Client: The target is bacterial inosine-5'-monophosphate dehydrogenase, with this sequence: MKTVAQILKSKPVDTVYKVRPSDSVLDALTLMAEARIGAVLVSEDDRAIVGIFTERDYARKVALMGRTSVDTPVRDVMTSAVRYVSPEQTNEECMTLMTQHRIRHLPVMKDGELVGLLSIGDLVKAIITEQQFTIDQLENYIMGGSAALVGTSPSRPS

The starting minibinder is: DDADEDRELFEAVVDRYERDGAVDDDHRRRIERVRRNPGVFNSAAYVRFYAAFDKYKIRRRRR

In silico complex, binder last:
Amino acid sequence: MKTVAQILKSKPVDTVYKVRPSDSVLDALTLMAEARIGAVLVSEDDRAIVGIFTERDYARKVALMGRTSVDTPVRDVMTSAVRYVSPEQTNEECMTLMTQHRIRHLPVMKDGELVGLLSIGDLVKAIITEQQFTIDQLENYIMGGSAALVGTSPSRPS
Amino acid sequence: DDADEDRELFEAVVDRYERDGAVDDDHRRRIERVRRNPGVFNSAAYVRFYAAFDKYKIRRRRR
């Protein structure tokens, strides 16, 4: 069972992408597409998070409402009721929050500062990786005893 | 569930762009690719599709 801190450390990219509330939806959407992420955080001048803008926000509040991305500020369409977690919380607690609130992203805050962003994909990957490691450890324990008797099992654990 | 909701939103956006006459053959190929692989655990697929179509919509409005 991994903590949020451990999951963040294992991510290949530790950049947290942000836009300002006054930035356009086009700016946010372009950044999200280039970074290949489904959400960006919304904050003013290195201050606390005031919202999150997601691909669902784009679809529901911009595309389907006939708004223009270039003329719409992010603050008009972002999700302002942001739920966050701390680095000490567990993967399982984060999955529960995402399921209960039907959200797919959780900002990570430590001492009032943003230190990362978790997606549901990050949590799922962490769960799969942990289960695979446990399976490998059990297989090594079982095969290690047998390998001593066999002597030449190249199919062993690699 | 959430994966079904994402698909419904995607299809609604596609329908809107088609009604606006904004879909060419390249966009149809992109639409088909998303339909085959909706990216249930990777919202990046939807975001890249939305960004490509949004840029096209902007260009048409400037004309």
């Amino acid at each position: 069972m991994k903590t949020v801190a451990q999951i963040l450390k294992s991510k290949p990219v530790d950049t947290v992408y942000k836009v300002r509330p006054s930035d356009s939806v086009l700016d946010a959407l372009t950044l999200m597409a280039e970074a290949r992420i489904g959400a960006v955080l919304v904050s003013e001048d290195d201050r606390a998070i005031v919202g999150i803008f997601t691909e669902r926000d784009y679809a529901r509040k911009v595309a389907l409402m006939g708004r223009t991305s270039v003329d719409t500020p992010v603050r008009d369409v972002m999700t302002s009721a942001v739920r966050y977690v701390s680095p000490e919380q567990t993967n399982e607690e984060c999955m529960t929050l995402m399921t209960q609130h039907r959200i797919r992203h959780l900002p990570v805050m430590k001492d009032g500062e943003l230190v990362g962003l978790l997606s549901i994909g990050d949590l799922v990957k962490a769960i799969i990786t942990e289960q695979q490691f446990t399976i490998d450890q059990l297989e090594n324990y079982i095969m290690g005893g047998s390998a001593a008797l066999v002597g030449t099992s190249p199919s062993r654990p690699s | 569930d959430d994966a079904d909701e994402d698909r419904e939103l995607f299809e609604a956006v596609v329908d809107r762009y088609e009604r606006d006459g904004a879909v060419d053959d390249d966009h149809r190929r992109r639409i088909e690719r998303v339909r085959r692989n909706p990216g249930v655990f990777n919202s990046a697929a939807y975001v890249r599709f939305y960004a490509a179509f949004d840029k096209y919509k902007i260009r048409r409005r400037r004309r």

All structures and binding effects discussed here are computed, not measured in a laboratory.

What does the binder substitution Asp2→Met do?

Consultant: It is predicted to boost binding. Asp2, in the binder's first helix, forms a salt bridge with target Arg56 and backbone hydrogen bonds with Arg56 and Arg104. Methionine gives up Arg56, keeps its hydrogen bond and packing with Arg104, and reaches target Ile120, while binder Glu5 gains a salt bridge to Arg104. The new hydrophobic contact and ion pair seem to outweigh the loss. This variant becomes the parent.

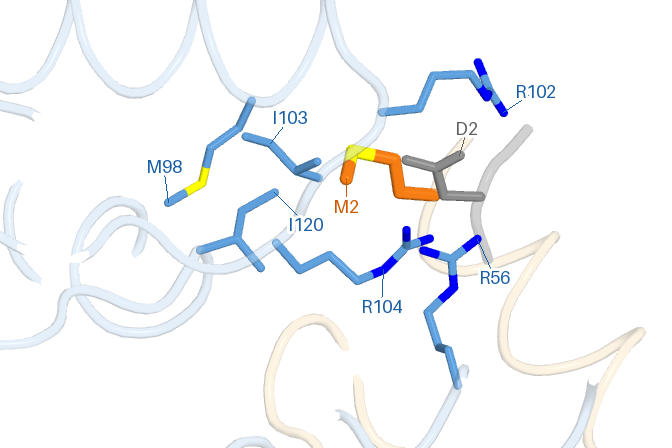
Asp2→Met near target Arg56, Arg104 and Ile120, with the old side chain gray, the new one orange and target residues blue. These views use one predicted model apiece and draw its polar contacts as dashes; the text goes by what most predictions agree on, which may be fewer bonds.

Client: What about Tyr46→Arg with Val47→Tyr, in the third helix?

Consultant: That variant is far inferior by the score. Tyr46 only grazes target Glu55, whereas arginine makes a salt bridge with it. Val47 sits against target Met32, Ala33 and Glu55; tyrosine leaves Ala33 and spreads onto Arg36, Ile37 and Gly38. Binder Asp54 also loses target Leu29. The ring may be too bulky here, but this pair alone cannot assign blame.

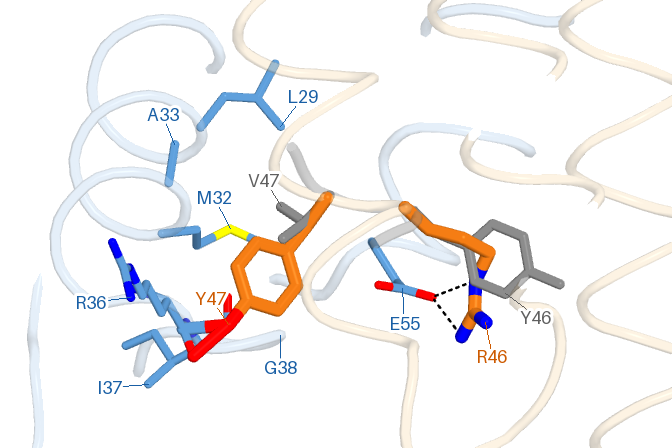
Tyr46→Arg and Val47→Tyr beside target Met32, Ala33, Arg36 and Glu55.

Client: And Asp6→Glu with Tyr50→Gly?

Consultant: Predicted binding is much weaker, and the complex cannot be modelled reliably. In the parent, Asp6 pairs with target Arg56 and Arg104, and Tyr50 lies against target Glu55, Tyr58 and Ala59. Glutamate lengthens the acidic side chain, while glycine removes the ring and tends to destabilize helices. Either could be responsible.

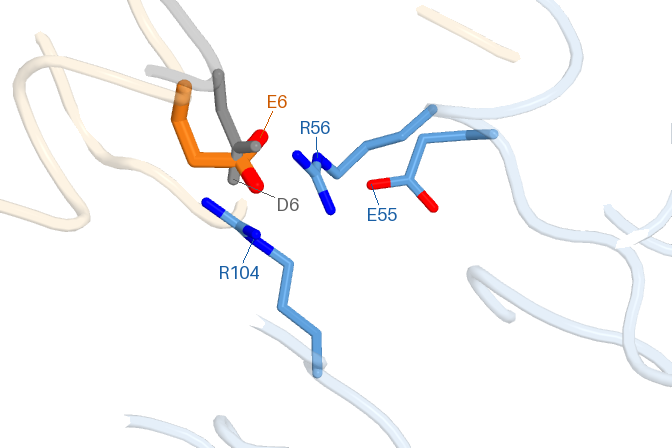
Asp6→Glu near target Glu55, Arg56 and Arg104, with the variant overlaid on the parent's pose.

Client: How does Tyr17→His fare?

Consultant: It is predicted to diminish binding. Tyr17, in the first helix, hydrogen-bonds to target Tyr58, but histidine makes no lasting contact. The shorter side chain probably cannot span the gap.

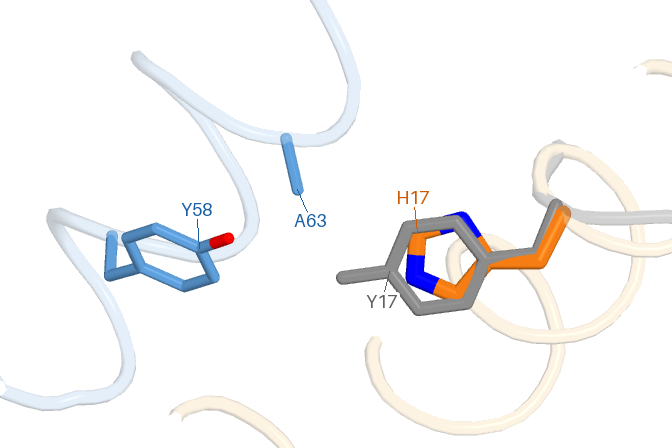
Tyr17→His near target Tyr58 and Ala63.

Client: What happens with Glu5→Val?

Consultant: The variant is far inferior by the score, and its placement on the target is uncertain. The parent's Glu5 forms salt bridges with target Arg56 and Arg104. Valine has no charge to offer them and is less suited to a helix, both plausible reasons for the drop.

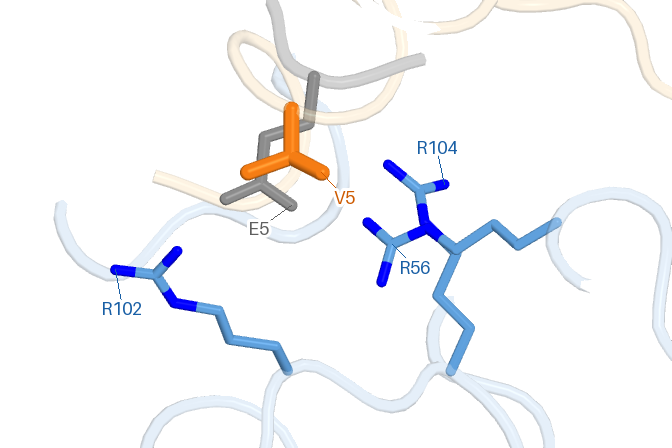
Glu5→Val near target Arg56, Arg102 and Arg104.

Client: And Arg16→Met?

Consultant: It is predicted to bind much more weakly. Arg16, in the first helix, donates a hydrogen bond to the backbone of target Leu64. Methionine rests against Ala63 and Leu64 but cannot make that bond. Farther along, binder Glu5 loses target Arg104 and binder Leu9 loses target Ala59, suggesting that the arginine helps position the whole helix.

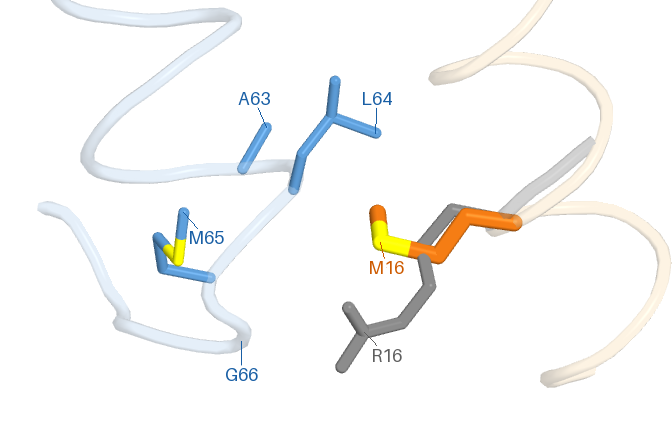
Arg16→Met beside target Ala63, Leu64, Met65 and Gly66.

Client: What does Ile58→Ala do?

Consultant: By the score, it is inferior to the parent. Binder Ile58, in the third helix, touches target Leu26, and alanine no longer holds that contact. Losing this hydrophobic pairing is the likely cost.

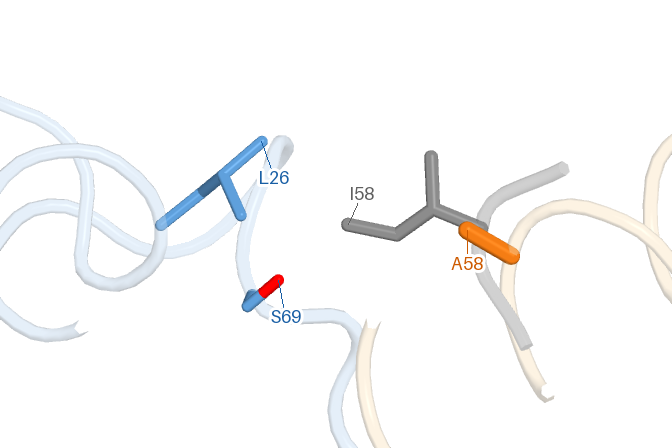
Ile58→Ala near target Leu26 and Ser69.

Client: Suppose Tyr46→Arg is combined with Arg48→Gln?

Consultant: This variant is predicted to bind more tightly, and it becomes the parent. Arg46 again forms a salt bridge with target Glu55. Arg48 lies against target Ala33 and Arg36, putting two positive charges close together; glutamine removes that pairing and hydrogen-bonds to the Ala33 backbone. Binder Val47 loses its contact with Glu55. Both substitutions improve the charge match, so neither earns sole credit. Since Arg46 is tolerated here, Tyr47 looks the likelier problem in the earlier pair.

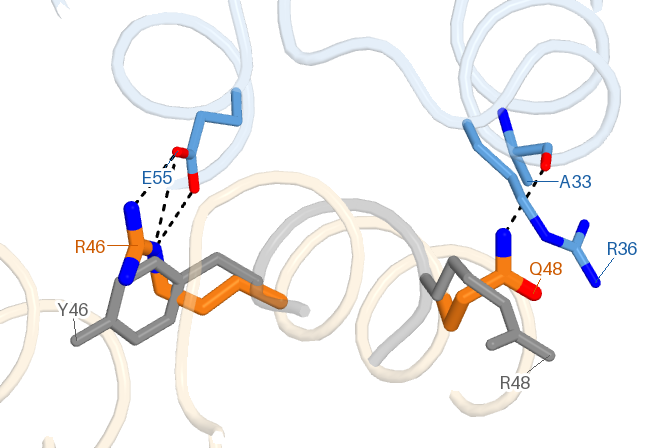
Tyr46→Arg and Arg48→Gln with target Ala33, Arg36 and Glu55.

Client: What about Arg16→Gln with Tyr50→Thr?

Consultant: Together they are predicted to diminish binding sharply, leaving no trustworthy binding position. Glutamine may fall short of the target Leu64 backbone that Arg16 reaches, and threonine is too small to cover Glu55, Tyr58 and Ala59 as Tyr50 does. Their separate effects are unknown.

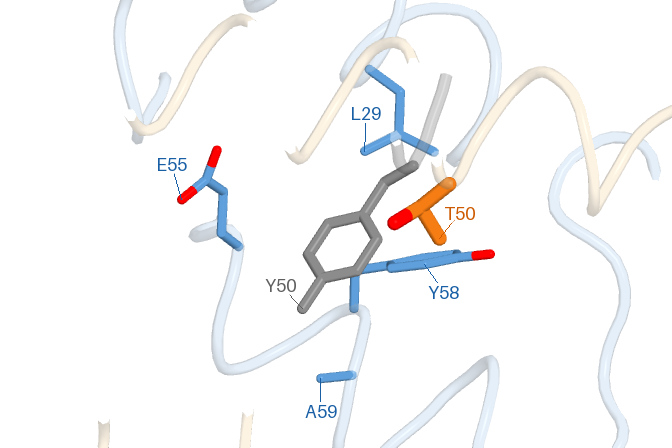
Tyr50→Thr near target Leu29, Glu55, Tyr58 and Ala59.

Client: And Asp6→Glu with Asp54→Tyr?

Consultant: The variant is far inferior by the score, again without a dependable model of the complex. The parent's Asp54, in the third helix, lies against target Leu29 and hydrogen-bonds to Tyr58 and Ser69. Tyrosine could crowd that site, but the longer Glu6 could equally disturb the pairing with target Arg56 and Arg104.

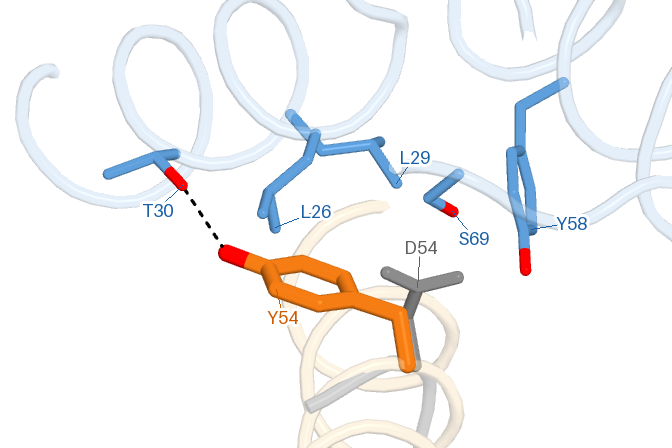
Asp54→Tyr among target Leu26, Leu29, Thr30, Tyr58 and Ser69.

Client: How do Asp1→Ser and Gly39→Glu compare with the parent?

Consultant: The variant is superior by the score and takes over as parent. Both positions lie in binder loops, and neither makes steady contact with the target before or after. Binder Val47 regains target Glu55, but the contacts do not really explain the gain.

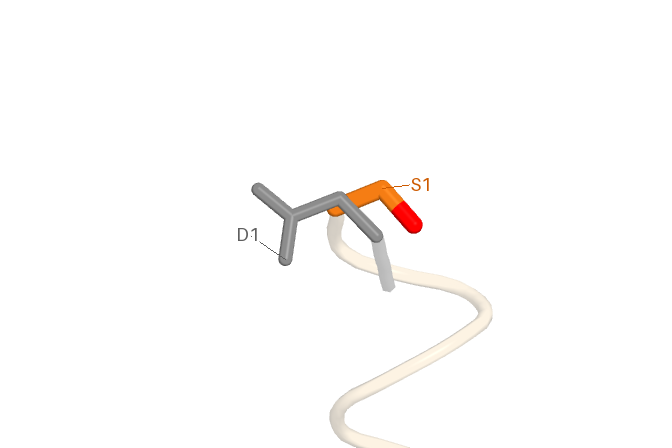
Asp1→Ser, with no target residue close enough to be drawn.

Client: What about Ala3→Leu with Ala51→His?

Consultant: Predicted binding is about unchanged, so the parent stays. Position 3, in the first helix, makes no stable target contact with either side chain. Ala51, in the third, touches target Leu29; histidine adds Thr30 and Ala33, with a hydrogen bond to Thr30. Meanwhile, binder Glu5 loses its salt bridge to target Arg104, and binder Arg46 comes near that same positive charge.

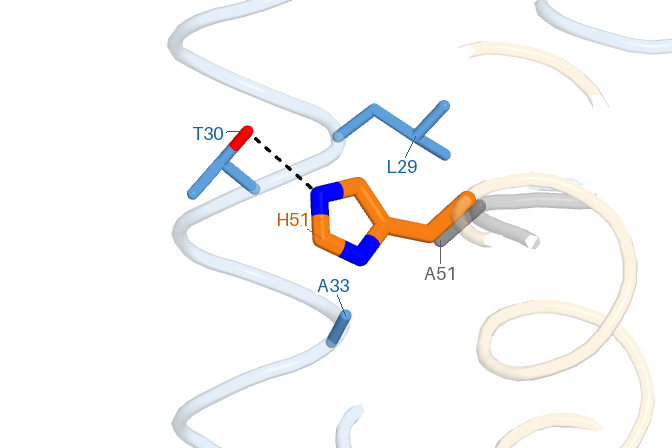
Ala51→His beside target Leu29, Thr30 and Ala33.

Client: And Ala51→His by itself?

Consultant: It is level with the parent by the score and is not kept. Histidine makes the same added contacts with target Thr30 and Ala33, this time without those changes around Arg104. Evidently there is room here, but the new hydrogen bond may only repay the cost of taking polar groups out of water.

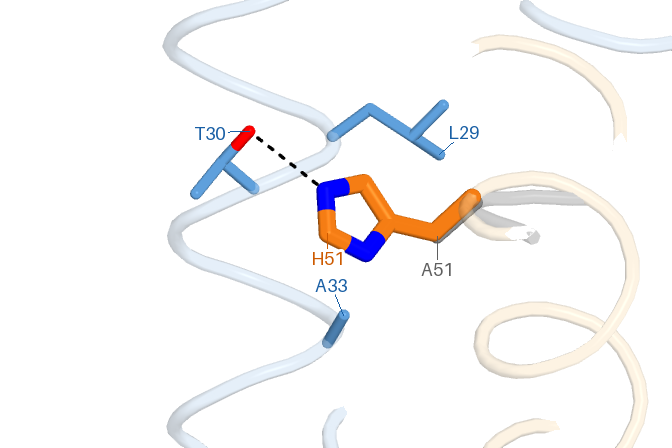
Ala51→His alone, with target Leu29, Thr30 and Ala33.

Client: What do Asp6→Asn and Arg46→His do?

Consultant: They are predicted to diminish binding greatly. Asp6's salt bridges to target Arg56 and Arg104 shrink to a hydrogen bond with Arg104, and Arg46's salt bridge to target Glu55 likewise becomes a hydrogen bond. Binder Ser43 also loses its bond to Glu55. Asparagine does remove a negative charge near Glu55, but that apparently cannot compensate for the lost ion pairs.

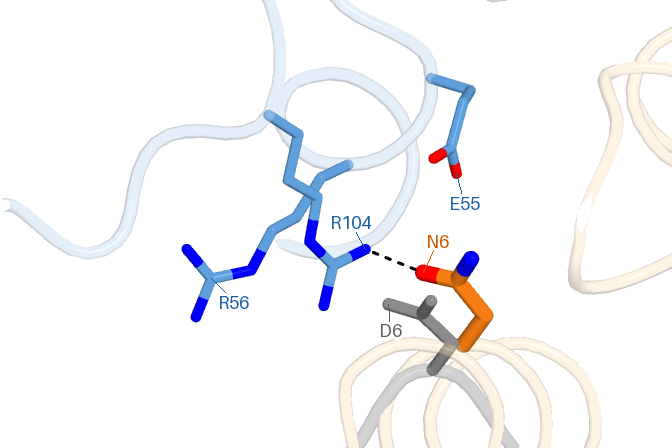
Asp6→Asn near target Glu55, Arg56 and Arg104.

Client: And Asp6→Glu with Arg46→Tyr?

Consultant: This variant is predicted to bind far more weakly. Glu6 keeps both salt bridges, to target Arg56 and Arg104. Tyr46 touches target Glu55 without pairing with its charge, while binder Ser43 loses Glu55 and binder Ala44 loses target Arg36. Every variant carrying Glu6 does much worse, which hints that length matters there, though each has a second substitution.

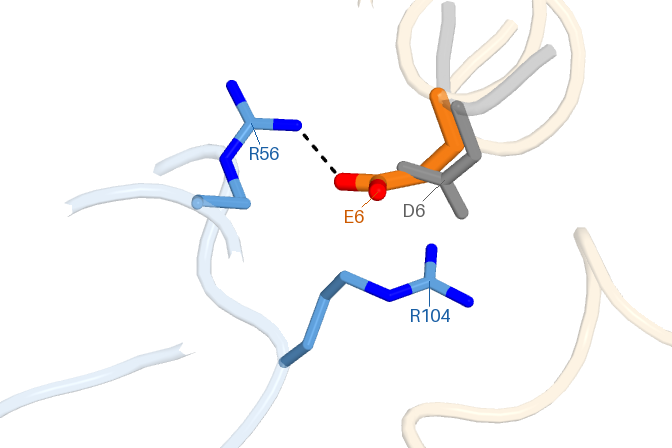
Asp6→Glu beside target Arg56 and Arg104.

Client: How does Val47→Met fare?

Consultant: Predicted binding stays much the same, and valine is retained. Methionine keeps target Met32 and Glu55 but gives up Ala33. A flexible hydrophobic chain seems acceptable here, without offering any advantage.

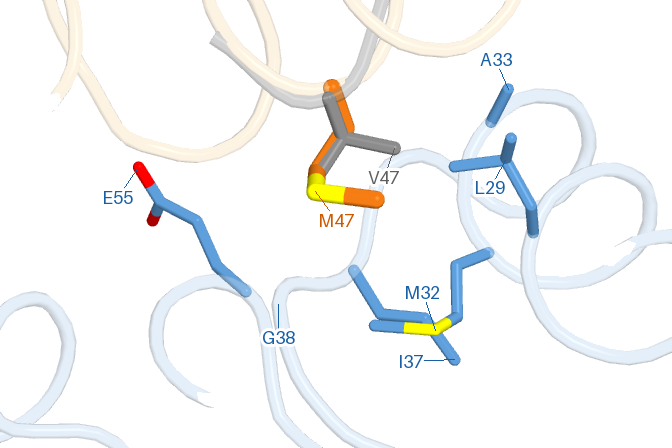
Val47→Met among target Met32, Ala33, Ile37 and Glu55.

Client: Which design is best overall?

Consultant: The one carrying Asp1→Ser, Asp2→Met, Gly39→Glu, Tyr46→Arg and Arg48→Gln. It is far superior to the start by the score, and its interface is predicted with confidence. Its sequence is: SMADEDRELFEAVVDRYERDGAVDDDHRRRIERVRRNPEVFNSAARVQFYAAFDKYKIRRRRR

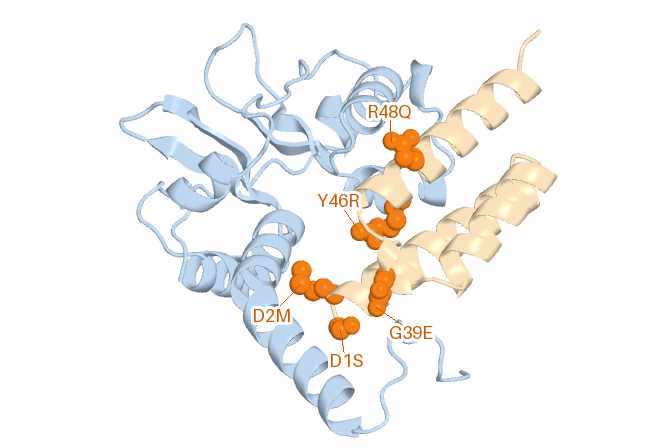
The whole final complex, with the target pale blue, the binder pale orange and side chains that differ from the start as orange spheres.

Client: So what does this target want from a binder?

Consultant: The predictions favor two helices that combine matched charges with hydrophobic packing. On the binder's first helix, they favor methionine at position 2, reaching target Ile120, and acidic Glu5 and Asp6 facing target Arg56, Arg102 and Arg104. Binder Leu9, Ala12 and Val13 cover the target around Ala59, Ala63 and Leu64, although no variant tests them. Long hydrogen-bonding side chains, Arg16 and Tyr17, reach the target's Leu64 backbone and Tyr58.

On the third helix, the predictions favor Arg46 opposite target Glu55 together with neutral Gln48 near target Ala33 and Arg36. Position 47 suits valine or methionine, position 51 accepts alanine or histidine, and position 58 needs enough hydrophobic bulk to reach target Leu26. Binder Tyr50 and Asp54, both against target Tyr58, look worth keeping, though they are only changed in pairs with other positions.

The predictions argue against removing the charge at binder positions 5 or 16 and against shortening 17 or 58. With less certainty, they disfavor replacing Asp6 or Arg46, shrinking Tyr50, or placing a large ring at 47 or 54. Added contacts alone do not ensure tighter predicted binding.